# Ranking nanobody variants against a Bacillaceae hydrolase

The target is a Bacillaceae hydrolase, or possibly one domain of it: MERYTYYVTMETGQIHREPFDEQVKYYEVLASEHEIHEIERLFEELHNTEYSPDAYTSPLNEKKTQEHRNKQQLILDKIFVSIYELGTEPTKEEIRTMNGLNQRV

The starting binder is a 119-residue nanobody (VHH): QLQLVESGGGLVQPGGSLRLSCEASGFTVSDYRMYWYRQAPGKQRELVAFITRQDVTWYADSVKGRFTISRDNAKNTVYLQMNSLRPEDTAIYYCVTEEIRGTTATDYWGKGTPVTVSS

A model of the two together, with the target as the first chain:
Amino acid sequence: MERYTYYVTMETGQIHREPFDEQVKYYEVLASEHEIHEIERLFEELHNTEYSPDAYTSPLNEKKTQEHRNKQQLILDKIFVSIYELGTEPTKEEIRTMNGLNQRV
Amino acid sequence: QLQLVESGGGLVQPGGSLRLSCEASGFTVSDYRMYWYRQAPGKQRELVAFITRQDVTWYADSVKGRFTISRDNAKNTVYLQMNSLRPEDTAIYYCVTEEIRGTTATDYWGKGTPVTVSS
């Protein structure tokens, strides 16, 4: 399976073949199209959780709010693990120095 | 069906060591990303460490230098060696993997193994 360089943005969840915005943080990965589709699926799953009722948190829904936050965190962790696994050595080194994989989307 | 069974938890004094085991069935551990998570009462789950399909490892800053994740493919088992344990390491530790079939991803969790670090 052929592998290409891709640029993954956590800010928008978009994946590009070329960087086009110097103000946006990109993670460089070397991946097959199948591997990129796996990351795109994770971003889609993350976006689906962003439209759930966690934006309407109340004391009566605290357990559901915590479960929702846990789900978002698991998806974020998987995205960063994918970027780490497929990342160029600079990308891997950057992730090794991060304090936790849940710092931001 | 994928199954994960954790063991090796227990009560240990600060500064002590434990080795957690995660025995897998229904799949080969080297074909999957393997994760250790922990959750203390009243806190969010925390990713502690993972090992990639290429045996490359990552550790959370809170455990870096003290914990080591490893894999024994002959025993189909993933380990978490925990050294220099601290009271803040007290949690239930979970072994986790993800299976992707087509466009669907499914998380598989063990039942957890409790670790208590107390004098």
């Amino acid at each position: 399976m052929e592998r290409y360089t891709y640029y993954v943005t956590m800010e928008t969840g978009q994946i590009h073949r070329e960087p086009f915005d110097e103000q946006v943080k990109y993670y460089e990965v070397l991946a097959s199209e199948h591997e990129i589709h796996e990351i795109e699926r994770l971003f889609e799953e993350l976006h689906n959780t962003e439209y759930s009722p966690d934006a309407y948190t109340s004391p009566l829904n605290e357990k559901k709010t915590q479960e929702h936050r846990n789900k978002q965190q698991l998806i974020l962790d998987k995205i960063f693990v994918s970027i780490y696994e497929l990342g160029t050595e600079p990308t891997k080194e950057e992730i090794r120095t991060m304090n936790g994989l849940n710092q931001r989307v | 069906q994928l199954q994960l069974v954790e063991s090796g938890g227990g009560l240990v004094q600060p500064g002590g060591s434990l080795r957690l085991s995660c025995e897998a069935s229904g799949f080969t551990v080297s074909d999957y990303r393997m994760y250790w998570y922990r959750q203390a009462p009243g806190k969010q789950r925390e990713l502690v460490a993972f090992i990639t399909r290429q045996d490359v490892t990552w550790y959370a800053d809170s455990v870096k230098g003290r914990f080591t994740i490893s894999r024994d493919n002959a025993k189909n088992t993933v380990y978490l060696q925990m050294n220099s344990l601290r009271p803040e390491d007290t949690a239930i530790y979970y072994c986790v993997t993800e299976e992707i079939r087509g466009t669907t991803a499914t998380d598989y969790w063990g039942k957890g193994t409790p670790v208590t670090v107390s004098s």

The site is mostly helical. Target residues L74, F80, V81, Y84 and I95 supply nonpolar surface, while target E38, R41, E45, D77, K78 and E85 supply charges. Numbering is sequential along each chain, with no antibody scheme, and residues belong to the binder unless marked as the target's.

Nothing here comes from an experiment: all structures and effects on binding are model predictions. Each candidate is built on, and compared with, the baseline, meaning the best design so far.

## E98H

In the starting design, E98 in CDR3 rests against target K78. Replacing it with histidine is computed to be strongly unfavorable, and the model cannot place this candidate reliably. A mostly neutral ring is probably a poor substitute for a carboxylate beside a lysine.

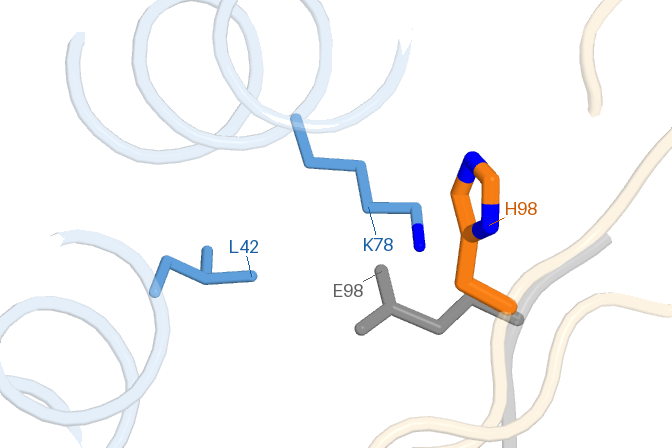
E98H overlaid on the baseline pose near target L42 and K78, with the old side chain gray, the new one orange and target residues blue. Here and below, any dashes link polar atoms that lie close in one sampled model; some don't hold up in repeat predictions, and the text doesn't count them.

## Y35F

Y35 in CDR1 contacts target V81, and this mutation removes its hydroxyl. The candidate is about level by the score, so tyrosine stays. F35 still meets target V81, although R33 stops packing against target S82. The hydroxyl seems to contribute little.

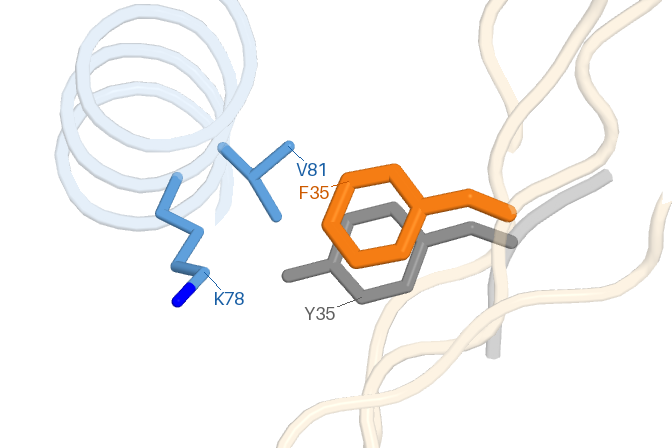
Y35F beside target K78 and V81.

## T103Y

This candidate puts tyrosine at T103, a CDR3 position that grazes target R41. The prediction hardly moves, and the baseline is kept. The larger ring also only brushes that arginine, which suggests that the extra bulk goes unused.

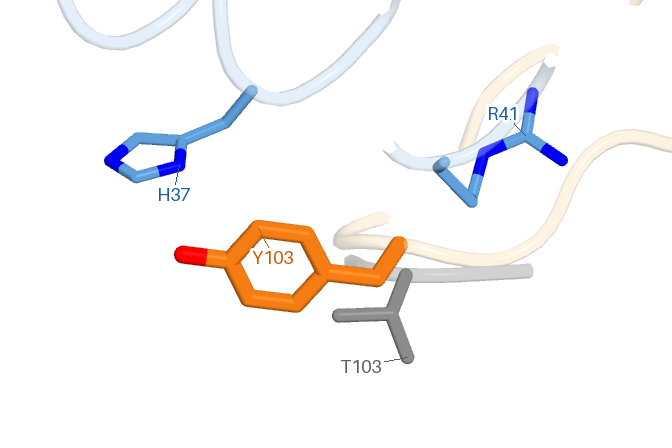
T103Y with target H37 and R41.

## R53K and D107L

R53 in CDR2 makes a salt bridge and a backbone hydrogen bond to target E85, while D107 in CDR3 pairs with target K78. Changing them to lysine and leucine leaves the candidate far behind in the prediction, with no dependable pose. Leucine cannot form a salt bridge, and lysine keeps arginine's charge but alters its reach. Either mutation could be responsible.

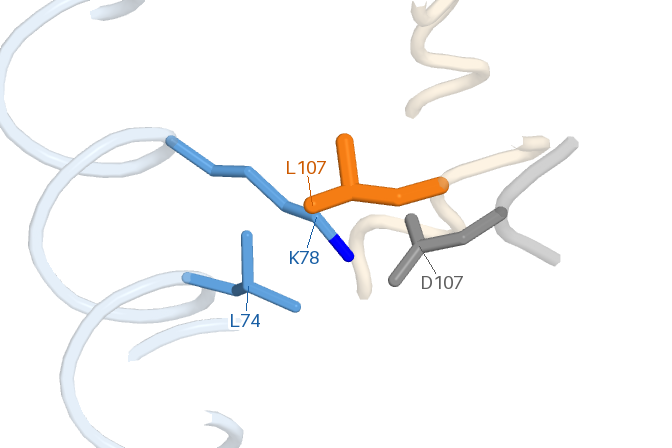
D107L overlaid on the baseline pose, with target L74 and K78.

## W58A and E98S

W58 in CDR2 lies against target Y84, I95, G100 and L101, and hydrogen-bonds to the backbone of target I95. Here it becomes alanine, while E98, beside target K78, becomes serine. The pair is greatly inferior by the score, and its placement is uncertain. Losing a broad ring and an acid could both hurt, but their effects cannot be separated.

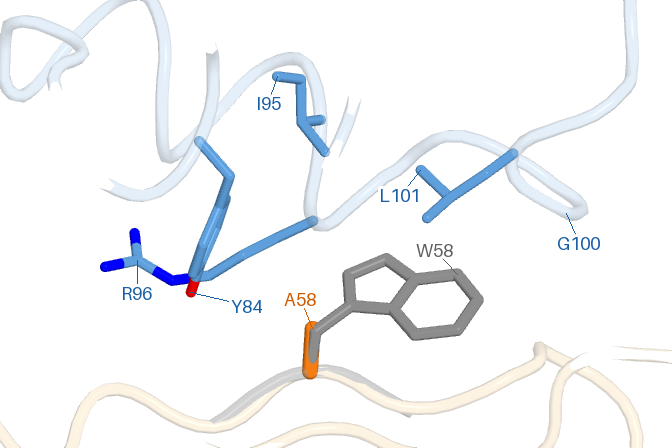
W58A on the baseline pose, among target Y84, I95, R96, G100 and L101.

## E98A and D107E

Both acids that contact target K78 change here: E98 shrinks to alanine and D107 lengthens to glutamate. The combination is computed to be unfavorable, so the starting design remains the baseline. There is no trustworthy pose to inspect, but a longer acid at 107 apparently does not replace the original pair.

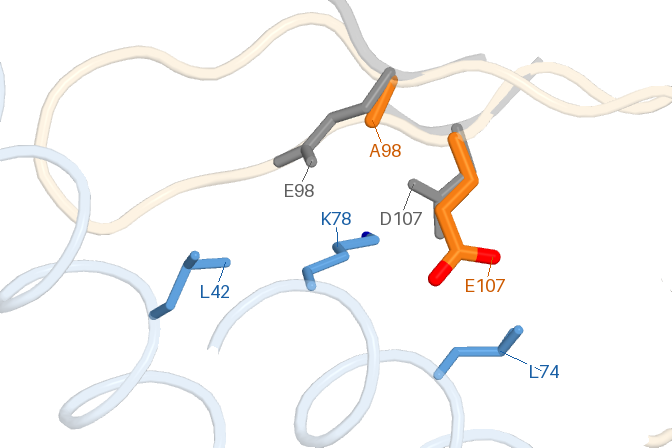
D107E and E98A on the baseline pose, near target L42, L74 and K78.

## R33K

R33 in CDR1 touches target V81 and S82, hydrogen-bonds to that serine and forms a salt bridge with target E85. With lysine in its place, the candidate comes out ahead in the prediction and becomes the baseline. K33 keeps both polar interactions, though not the packing in this model. Its slimmer tip may be easier to accommodate, but the contacts alone do not explain the gain.

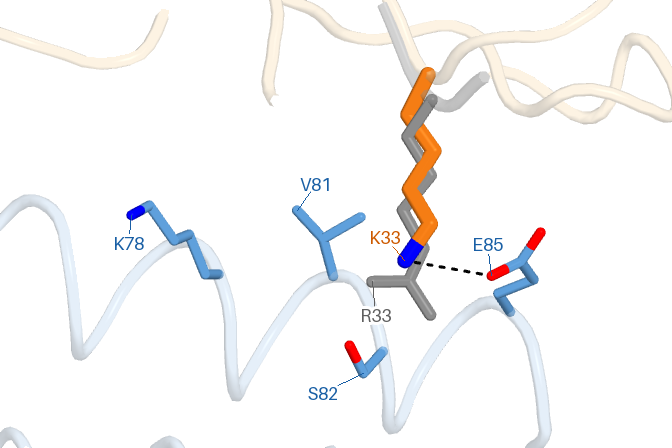
R33K with target K78, V81, S82 and E85.

## W58F

In the new baseline, W58 sits against target Y84 and L101. Substituting phenylalanine gives a candidate that is inferior by the score. F58 contacts target Y84 and I95, so it remains in the interface. The likely cost is a smaller ring that covers less surface and has no NH to donate a hydrogen bond.

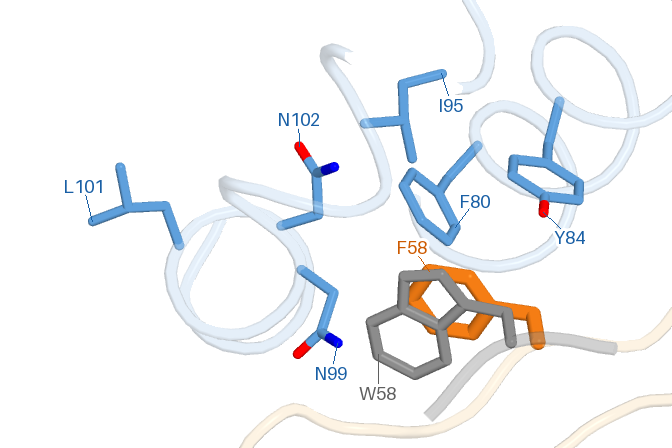
W58F among target F80, Y84, I95, N99, L101 and N102.

## F50S and E98D

F50 in CDR2 covers target V81 and Y84, and E98 now forms a salt bridge with target K78 as well as resting against it. Mutating them to serine and aspartate is computed to be highly unfavorable. The model finds no convincing arrangement. Lost hydrophobic cover, a shorter acid or both could account for this.

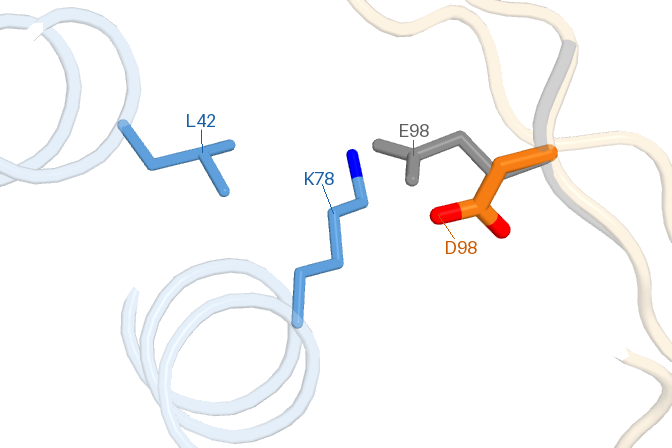
E98D superposed on the baseline pose, with target L42 and K78.

## E98M and I100P

Methionine replaces E98, the partner of target K78, and proline replaces I100, which touches target E38. This candidate falls far behind in the prediction and cannot be positioned with confidence. Methionine has roughly glutamate's length without its charge, and proline may distort CDR3, though neither effect is isolated.

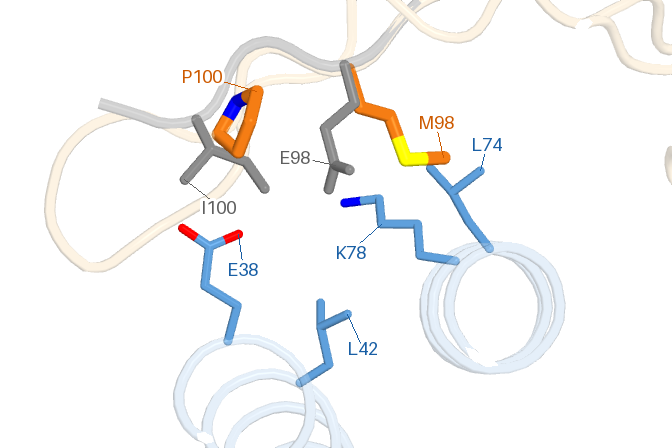
E98M and I100P on the baseline pose, with target E38, L42, L74 and K78.

## V56T

V56 in CDR2 leans on target Y84, and threonine swaps one of its methyl groups for a hydroxyl. The result is superior by the score, so V56T joins R33K in the baseline. T56 contacts target K92 instead. Nearby, R53 gains a backbone hydrogen bond to target E85, and Q54 packs against and hydrogen-bonds to that glutamate, while L47 loses a backbone hydrogen bond to target N102. A polar side chain may suit the neighboring lysine and help CDR2 settle.

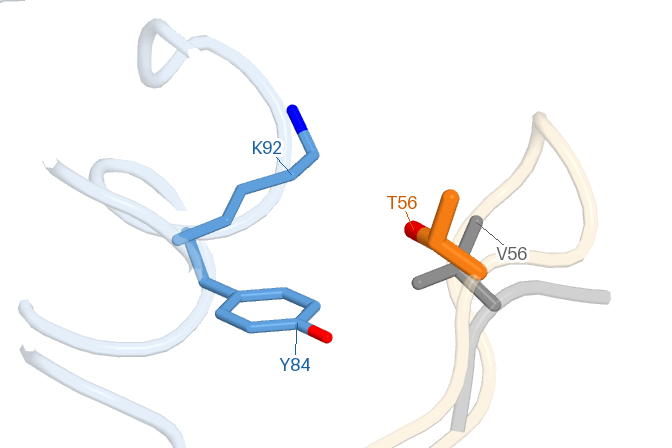
V56T with target Y84 and K92.

## Y35I and Q54H

Y35, on target V81, becomes isoleucine, and Q54, hydrogen-bonded to target E85, becomes histidine. Together they are computed to be favorable, and both are carried forward. I35 and H54 touch the same partners, though the hydrogen bond goes.

Elsewhere, L47 and F50 reach target F80, and R53 adds a salt bridge to target E38. Packing is lost between L47 and target D77, T52 and target Y84, and W58 and target L101. The interface may be seating itself better, but neither mutation can take the credit alone.

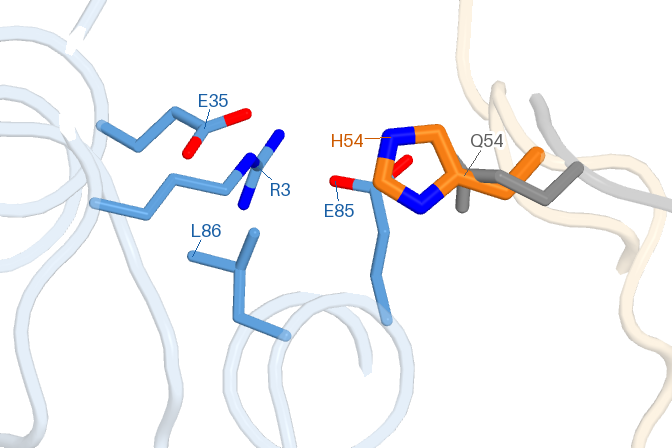
Q54H with target R3, E35, E85 and L86.

## R53H

R53 now forms salt bridges with target E38 and E85, and also has packing and a backbone hydrogen bond with the latter. A histidine here comes out behind in the prediction. H53 makes only a hydrogen bond to target E85, and K33 and H54 stop packing against that residue. Histidine is probably too short and too rarely charged to link the two acids.

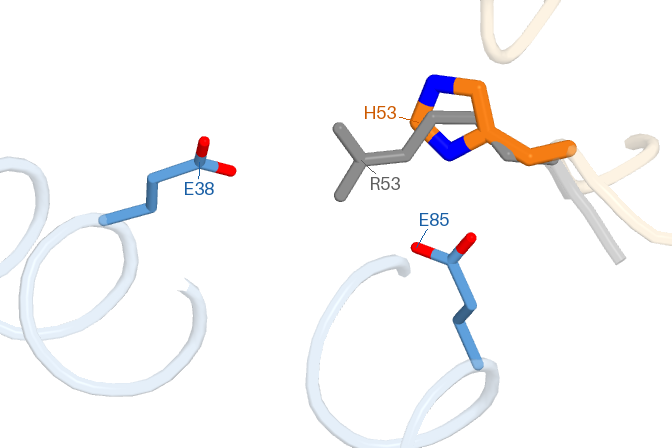
R53H beside target E38 and E85.

## E98V

E98 pairs with target K78 but also lies near the like charge of target E45. Valine, which removes both the attraction and the repulsion, is far inferior by the score. No reliable pose emerges. As with E98H, the inference is that glutamate is valuable beside the lysine, even with another acid close by.

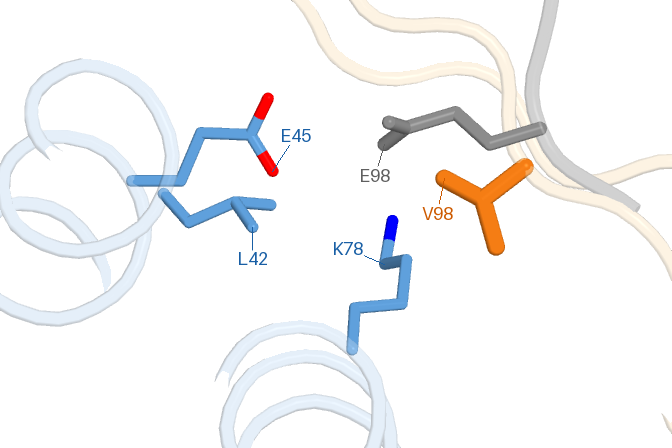
E98V overlaid on the baseline pose, with target L42, E45 and K78.

## R53M

Methionine offers a long, uncharged chain where R53 spans target E38 and E85. The mutation is computed to be very unfavorable. M53 only skims target E85, and K33 loses its packing there. Length without charge seems to be of little use between these carboxylates.

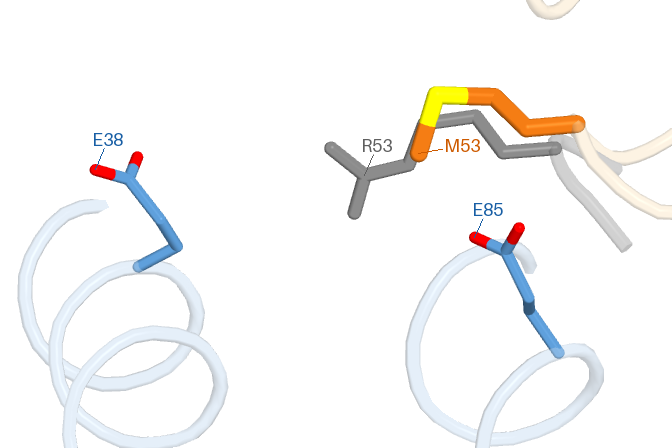
R53M with target E38 and E85.

## F50D

F50, which lies across target F80, V81 and Y84, becomes aspartate. The candidate lands far behind in the prediction, and its binding mode is unresolved. A carboxylate on this nonpolar patch would probably shed water without gaining a partner, in addition to giving up the ring's packing.

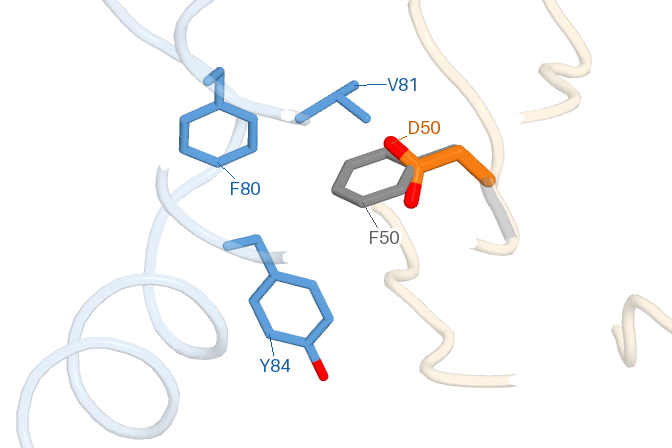
F50D on the baseline pose, facing target F80, V81 and Y84.

## A105V

A105 in CDR3 has only glancing contact with target R41 and E45. Enlarging it to valine makes the candidate much inferior by the score, with no well-defined pose. Such light contacts do not explain so large a drop. A branched side chain might crowd the interface or change the loop's shape.

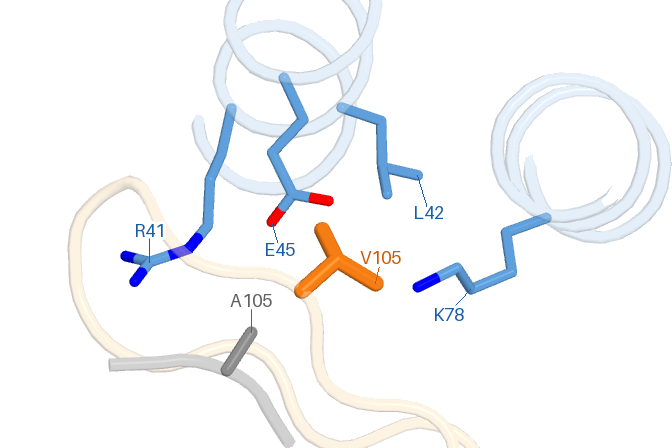
A105V on the baseline pose, near target R41, L42, E45 and K78.

## R53L

Leucine takes the place of R53 between target E38 and E85. It is computed to be unfavorable. L53 keeps the packing and backbone hydrogen bond with target E85, but the salt bridges disappear. H54 also loses contact with that glutamate, and D61 loses a hydrogen bond to target N99. Lost charge fits the histidine, methionine and leucine results, and the retained contacts may explain why leucine costs less than methionine.

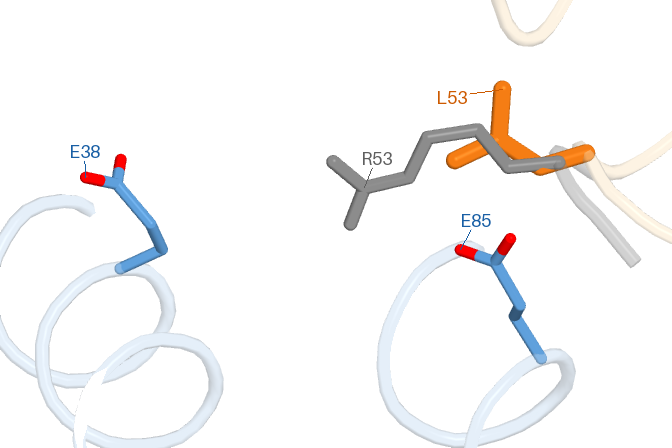
R53L next to target E38 and E85.

## K33N

K33 contacts target V81 and E85, forming a salt bridge with the glutamate and a hydrogen bond with target S82. Asparagine here roughly ties in the prediction, so lysine is retained. N33 still touches target V81 and hydrogen-bonds to target E85. R45 trades a hydrogen bond with target N70 for one with target Q73, and L47 and F50 lose target F80. A neutral hydrogen-bonding group appears sufficient at this position.

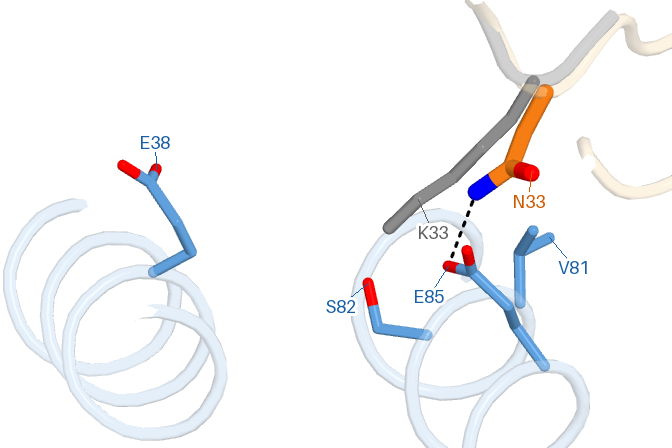
K33N with target E38, V81, S82 and E85.

## R33K, Y35I, Q54H and V56T together

The best design in the series carries these four mutations. It comes out far ahead of the start in the prediction, and its interface is modelled with confidence.

Its sequence is: QLQLVESGGGLVQPGGSLRLSCEASGFTVSDYKMIWYRQAPGKQRELVAFITRHDTTWYADSVKGRFTISRDNAKNTVYLQMNSLRPEDTAIYYCVTEEIRGTTATDYWGKGTPVTVSS

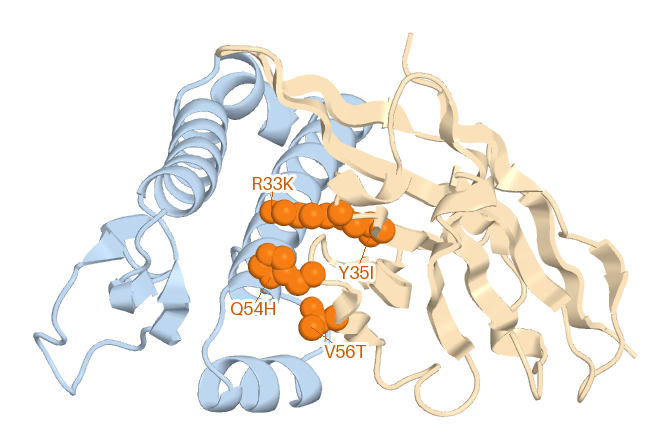
The final complex, with the target pale blue, the binder pale orange and the side chains changed by R33K, Y35I, Q54H and V56T as orange spheres.

## What this target wants from a binder

The predictions favor aromatic cover on the nonpolar patch, with F50 over target F80, V81 and Y84, and W58 extending to target I95. Around that patch they favor matched charges: R53 between target E38 and E85, and E98 against target K78. D107 pairs with the same lysine, though it is never mutated alone.

Other positions allow more freedom. Position 33 does well with lysine or asparagine facing target E85, and position 35 accepts several side chains that pack against target V81. Threonine is preferred to valine at 56, near target K92, while the benefit of I35 and H54 is established only as a pair.

The predictions argue against removing the charge at 53 or 98, putting an acid at 50 or shrinking the ring at 58. They also favor keeping alanine at 105, where valine is heavily penalized even though the position hardly meets the target.